The starting design is a nanobody (VHH) modelled against a bacterial anti-sigma factor antagonist.

Target: MQSLRRALGLPSVVGCRSVSLDVQTRQTEAGVTVVVPSGRLDVAGAPALKEAIGDAVKNGPPRLVIDLEGVSFVDSTGLGSVIAALKLVRGSRGDLRLAAPNQQVRVVLELTTLDRVFAYYPTVEDALTDF

Starting design: QVQLVESGGGLVQAGGSLRLSCAASGFTFDVWRMEWYRQAPGKEREGLAYIGWYGHGTRYADSVKGRFTISRDNAKNTVYLQMNSLKPEDTAVYYCNVVLLDDDDNVHGYWGQGTQVTVSA

Predicted structure:
Amino acid sequence: MQSLRRALGLPSVVGCRSVSLDVQTRQTEAGVTVVVPSGRLDVAGAPALKEAIGDAVKNGPPRLVIDLEGVSFVDSTGLGSVIAALKLVRGSRGDLRLAAPNQQVRVVLELTTLDRVFAYYPTVEDALTDF
Amino acid sequence: QVQLVESGGGLVQAGGSLRLSCAASGFTFDVWRMEWYRQAPGKEREGLAYIGWYGHGTRYADSVKGRFTISRDNAKNTVYLQMNSLKPEDTAVYYCNVVLLDDDDNVHGYWGQGTQVTVSA
């Protein structure tokens, strides 16, 4: 959030929604936080996801689902942010599940062997079952 | 150092049972998925079962579902494979496996040395 952007009436960098990734969250009745990124998980989008996960862990039970349905693309930087989220949640004695990855994301998980590290599900409903 | 040590293999007659153990060390055991694989002579290694960490369940290959049961004891850092109603086609070397993330976010796959199971007709 830089002074020049504030002076020109431009959105704050801290509060600015990147064209790369929008992140919304909701909480289920059982206390699971569903994190809903939309756009690209790349170098521009990764900080928004990391912030949302950090807030969810700070402000509630560390039981999280990341809904990937709106995620069109993941590169190595974006994947790194999902890995960091997993480590943070597990460090808080919680768990993180992935839901609705598209074909590109599933292939990336398989090629990196992260499909053995993450629990991922076809739908958010499936990811919430027994969570 | 990550180590996986399988034990409990041996020779058994068809219809019999064996319980395999995999003792794990060198990582935080209870937060990772543990898996069993086998490899018969001249065949590719096949996944048999896995058991998830907290809140996750188990999954089985169709070839062993109903006959094999995976379980874990987090206090002993050990994963088990109970094998019942054994058939000659279950003859193989059995391996446990884990895939971990280290502090630098590198993915590492680890295998035990395996334990031989031989099922005679």

All structures and changes in binding described here are computed, not measured. Residues are numbered sequentially along each chain, not by an antibody scheme.

All three binder loops meet the target. In CDR1, V31 makes a backbone hydrogen bond to target R90, while W32 and R33 lie against target V117 and R116. In CDR2, W53 contacts target R90, F118 and A119 and hydrogen-bonds to D95. In CDR3, N97 hydrogen-bonds to target R116, and V99, L101 and V107 together cover target T113, L114, R116 and V117. Binder D105 rests on target I83 and forms a salt bridge with K87.

## Mutant 1: G52W

G52W is predicted to bind better than the start and becomes the running best. The CDR2 glycine makes no lasting contact, whereas tryptophan lies along target R116, V117, F118 and A119, probably burying surface that was left uncovered.

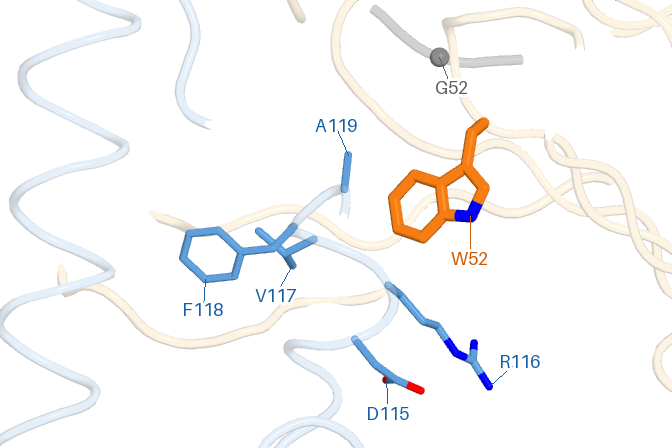
G52W beside target D115 to A119, with the old side chain gray, the new one orange and target residues blue. These views use one predicted model apiece and draw its polar contacts as dashes; the discussion ignores those that don't recur across predictions.

## Mutant 2: W53Y

W53Y is favored by the calculation and is carried forward. With W52 next door, binder W53 touches target A119; tyrosine instead contacts and hydrogen-bonds to target D95. The smaller ring may fit more easily beside its bulky neighbor.

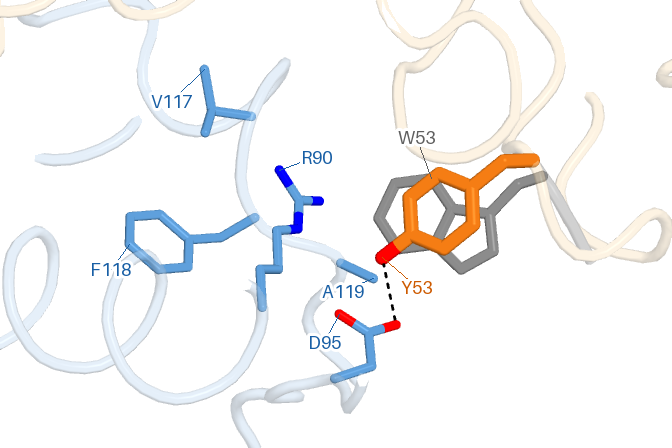
W53Y with target R90, D95 and A119.

## Mutant 3: Y54G

With Y54G, computed binding goes up, and the change is kept. Removing the tyrosine gives up contact with target A119 and a hydrogen bond to Y121, but binder H56 now bonds to Y121 instead. Glycine may let CDR2 settle more comfortably.

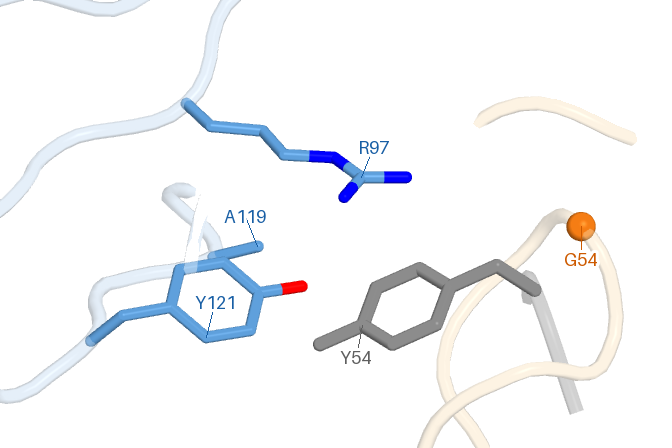
Y54G with target R97, A119 and Y121.

## Mutant 4: F29Y, D30W, Y53W

F29Y, D30W and Y53W together score above the running best and replace it. In CDR1, neither residue at 29 engages the target, but W30 reaches target K87, R90 and G91, where aspartate had no stable contact. The restored W53 lies against target R90, G94 and D95, and binder W32 gains target L86 and R90, although binder Y37 loses a hydrogen bond to target R116. Aromatic rings around an arginine plausibly help, but no single change can be credited.

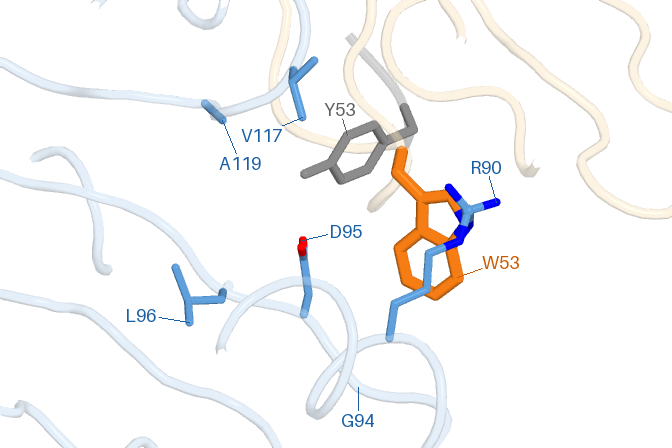
Y53W with target R90, G94 and D95.

## Mutant 5: L101I

L101I is predicted to bind far worse and is discarded. Both CDR3 side chains touch target V117, and binder V107 gains a contact there, so the contacts do not explain the drop. Branching next to the backbone may suit the loop poorly.

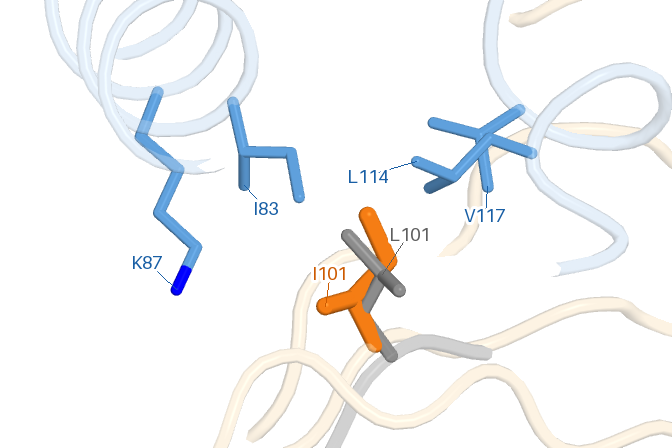
L101I with target I83, L114 and V117.

## Mutant 6: W30Q, V31W, V107H

The combination of W30Q, V31W and V107H is strongly disfavored and is dropped. The mutant cannot be placed reliably, so its contacts are unknown. It removes the ring covering target K87, R90 and G91, adds bulk next to it, and replaces the valine against target T113 and L114; any of these could be responsible.

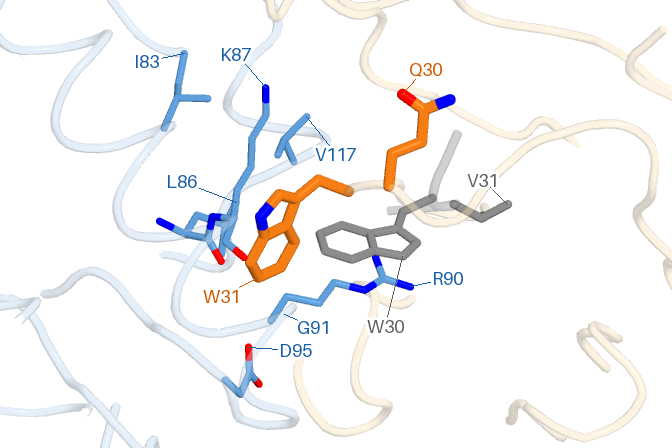
W30Q and V31W, laid onto the earlier pose, with target K87, R90 and G91.

## Mutant 7: W52D

W52D is expected to be a much weaker binder and is not kept. No dependable binding mode emerges. A short, charged side chain presumably cannot replace the ring covering target V117, F118 and A119, and it may be repelled by target D115.

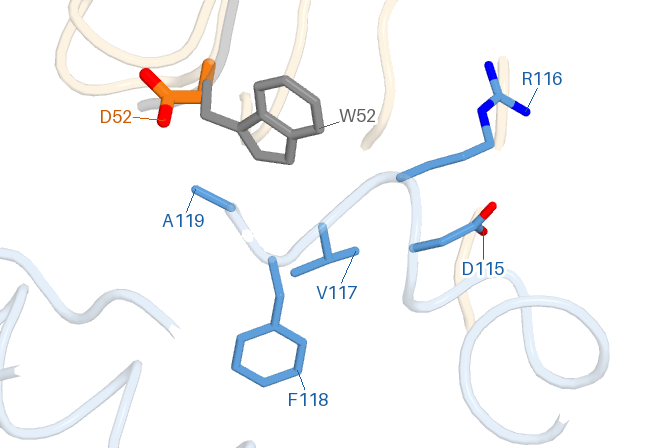
W52D with target D115 to A119.

## Mutant 8: W53E

W53E scores far below the running best, which stands. Glutamate forms a salt bridge with target R90 but abandons G94 and D95, and hydrogen bonds from binder V31, R33 and W52 are lost. An exposed charge pair seems a poor substitute for a ring that may also steady its neighbors.

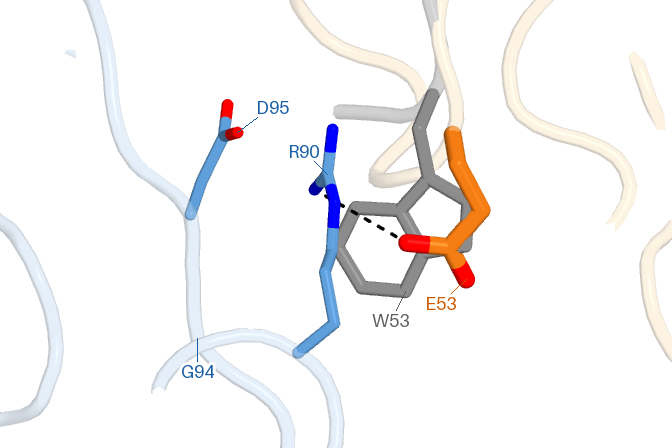
W53E with target R90, G94 and D95.

## Mutant 9: W52Y

W52Y leaves computed binding about the same, so W52 stays. Tyrosine keeps the contacts with target V117, F118 and A119 and the hydrogen bonds to the D115 and F118 backbone. Either ring apparently serves.

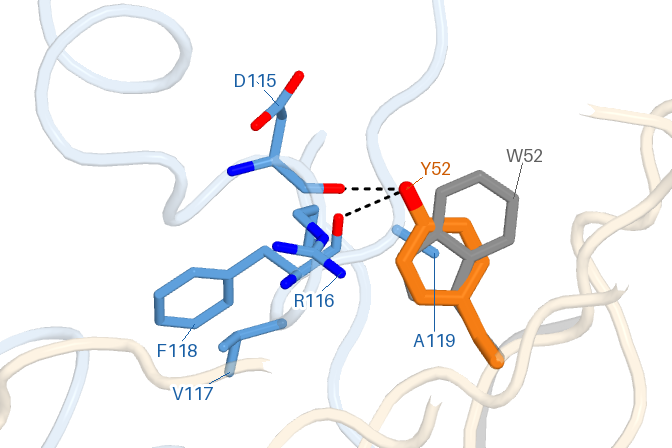
W52Y with target D115 to A119.

## Mutant 10: W30E, G54Y, H108Y

With W30E, G54Y and H108Y, computed binding goes down sharply, and none is retained. E30 makes a salt bridge with target R90 but loses K87 and G91. Binder Y54 now touches R90 while binder W53 no longer does, and position 108 in CDR3 still has no stable contact. Disturbed packing around R90 is a possible cause, though the changes are not separated.

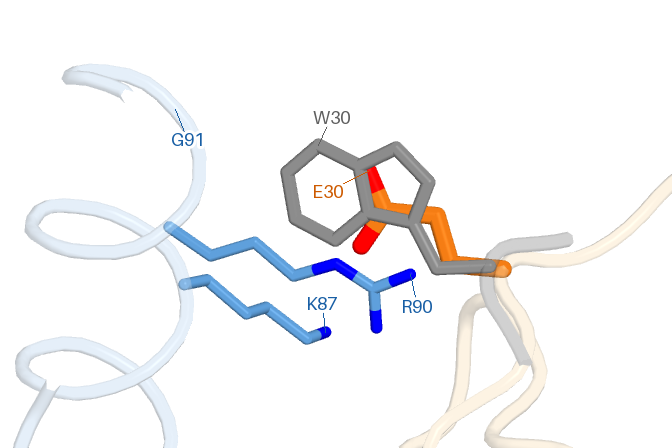
W30E with target K87, R90 and G91.

## Mutant 11: V31N

V31N is strongly disfavored by the calculation and is set aside. Asparagine keeps the backbone hydrogen bond to target R90 and adds a hydrogen bond to D95. However, the binder shifts: its W30 leaves target K87 and G91, and its W32 leaves target L86. The new bond appears to cost more in packing than it returns.

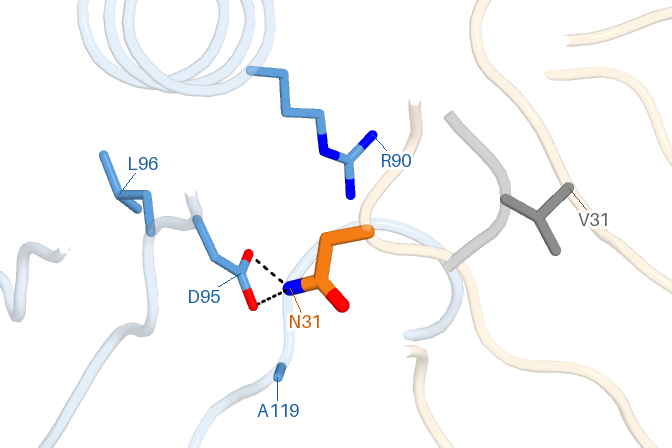
V31N, with the old binder laid onto the new pose, beside target R90 and D95.

## Mutant 12: W30E, G54P, N97K

The mutant carrying W30E, G54P and N97K is predicted to bind worse and is dropped. E30 again trades broad contact for a salt bridge with target R90, and P54 touches target D95 as binder W53 leaves it. K97 replaces a hydrogen bond to target R116 with a nearby positive charge, and binder E35 loses its salt bridge to that arginine. Repulsion may contribute, but its share is unknown.

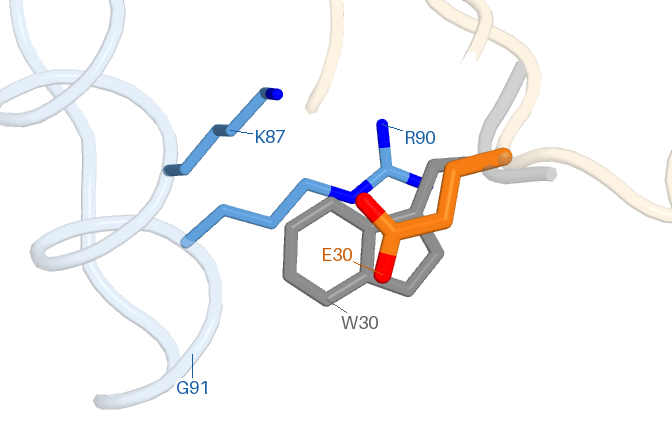
W30E beside target K87, R90 and G91.

## Mutant 13: V31P, G54L, D105T

V31P, G54L and D105T together score far below the running best and are discarded. P31 retains the backbone bond to target R90, and L54 only grazes target G94. T105 still meets target I83 but cannot form the salt bridge with K87, while binder W30 loses K87 and G91. Weaker engagement of this target helix may account for the fall.

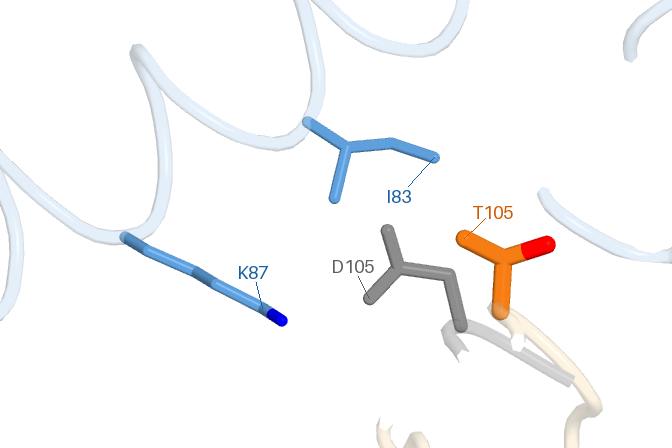
D105T with target I83 and K87.

## Mutant 14: L101E

L101E is expected to be a far weaker binder, so leucine stays. Glutamate leaves target V117 for a salt bridge with K87, while binder D105 loses target I83 and binder V107 loses target L114. Together with L101I, this suggests that leucine's particular shape matters, beyond being nonpolar.

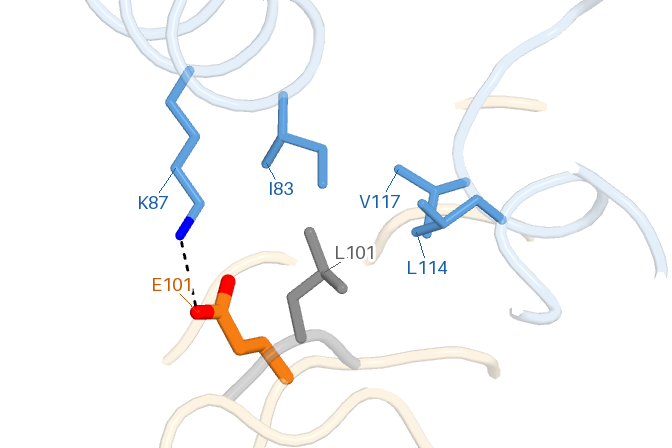
L101E with target I83, K87, L114 and V117.

## Mutant 15: V107R

V107R is predicted to bind much worse and is not adopted. Valine sits against target T113 and L114, whereas the arginine mutant has no reliable placement. A long, charged side chain probably cannot be accommodated at this partly nonpolar spot.

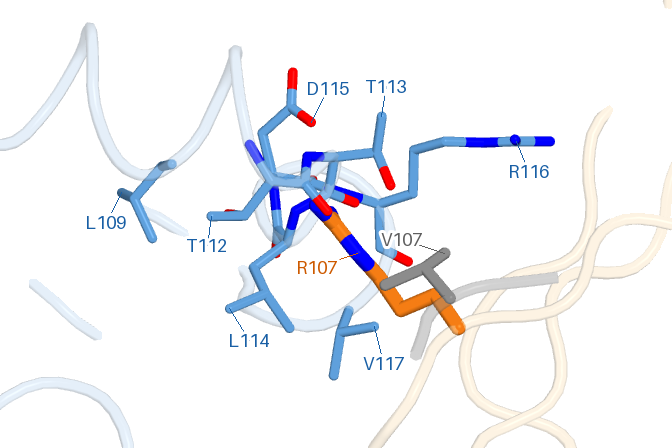
V107R, laid onto the earlier pose, with target T113, L114 and R116.

## Mutant 16: W52F

W52F scores about level with the running best, which is retained. Phenylalanine covers target R116 to A119 without tryptophan's hydrogen bonds to the target backbone. Since all three aromatic residues perform alike and glycine and aspartate fare worse, the ring seems to matter more than those bonds.

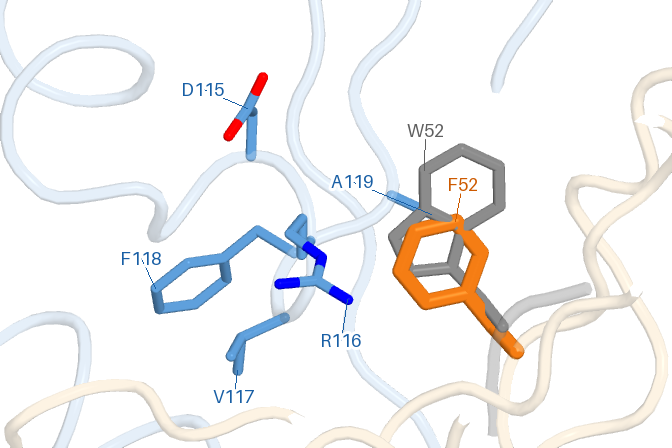
W52F with target D115 to A119.

## Mutant 17: D105E

D105E makes little difference to computed binding and is not carried forward. Glutamate keeps contact with target I83 but loses the salt bridge with K87, while binder V107 gains target V117. That salt bridge therefore appears dispensable, at least when an acidic residue remains.

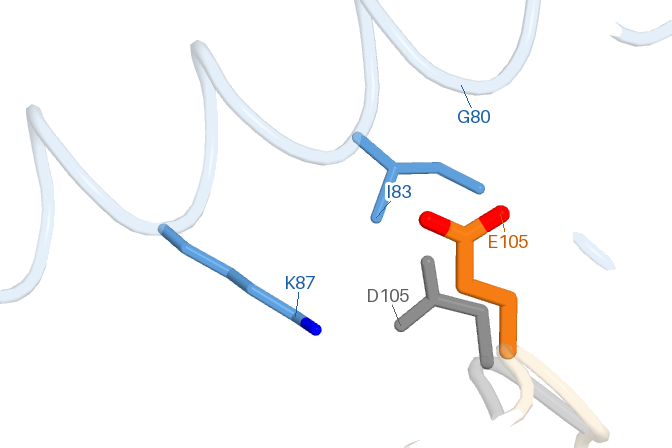
D105E with target G80, I83 and K87.

## The final design

The best design overall is mutant 4, which is predicted to bind far better than the start and has a confidently modelled interface. It carries F29Y, D30W, G52W and Y54G, with position 53 back at tryptophan.

Final design: QVQLVESGGGLVQAGGSLRLSCAASGFTYWVWRMEWYRQAPGKEREGLAYIWWGGHGTRYADSVKGRFTISRDNAKNTVYLQMNSLKPEDTAVYYCNVVLLDDDDNVHGYWGQGTQVTVSA

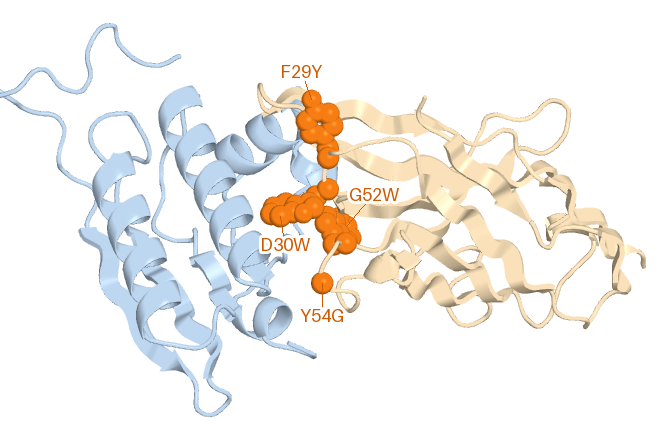
The final complex, with the target pale blue, the binder pale orange and side chains that differ from the start as orange spheres.

## What the target wants

The predictions favor an aromatic ring at binder position 52, whether tryptophan, tyrosine or phenylalanine, over target V117 to A119. They also favor an aromatic cluster around target R90, supplied by binder W30, W32 and W53, although position 30 is only ever changed in combination and tyrosine also suits 53. Beside these rings, valine is preferred to asparagine at 31, and glycine to tyrosine at 54.

In CDR3, the favored residues are leucine at 101 against target V117 and valine at 107 against target T113 and L114, with either acidic residue at 105. Target R116 is met by binder E35 and N97, and adding positive charge there looks risky.

The calculations argue against replacing the packing residues at binder positions 52, 53, 101 and 107 with charged ones. On this surface, a new salt bridge or hydrogen bond that displaces existing packing repeatedly comes with weaker predicted binding.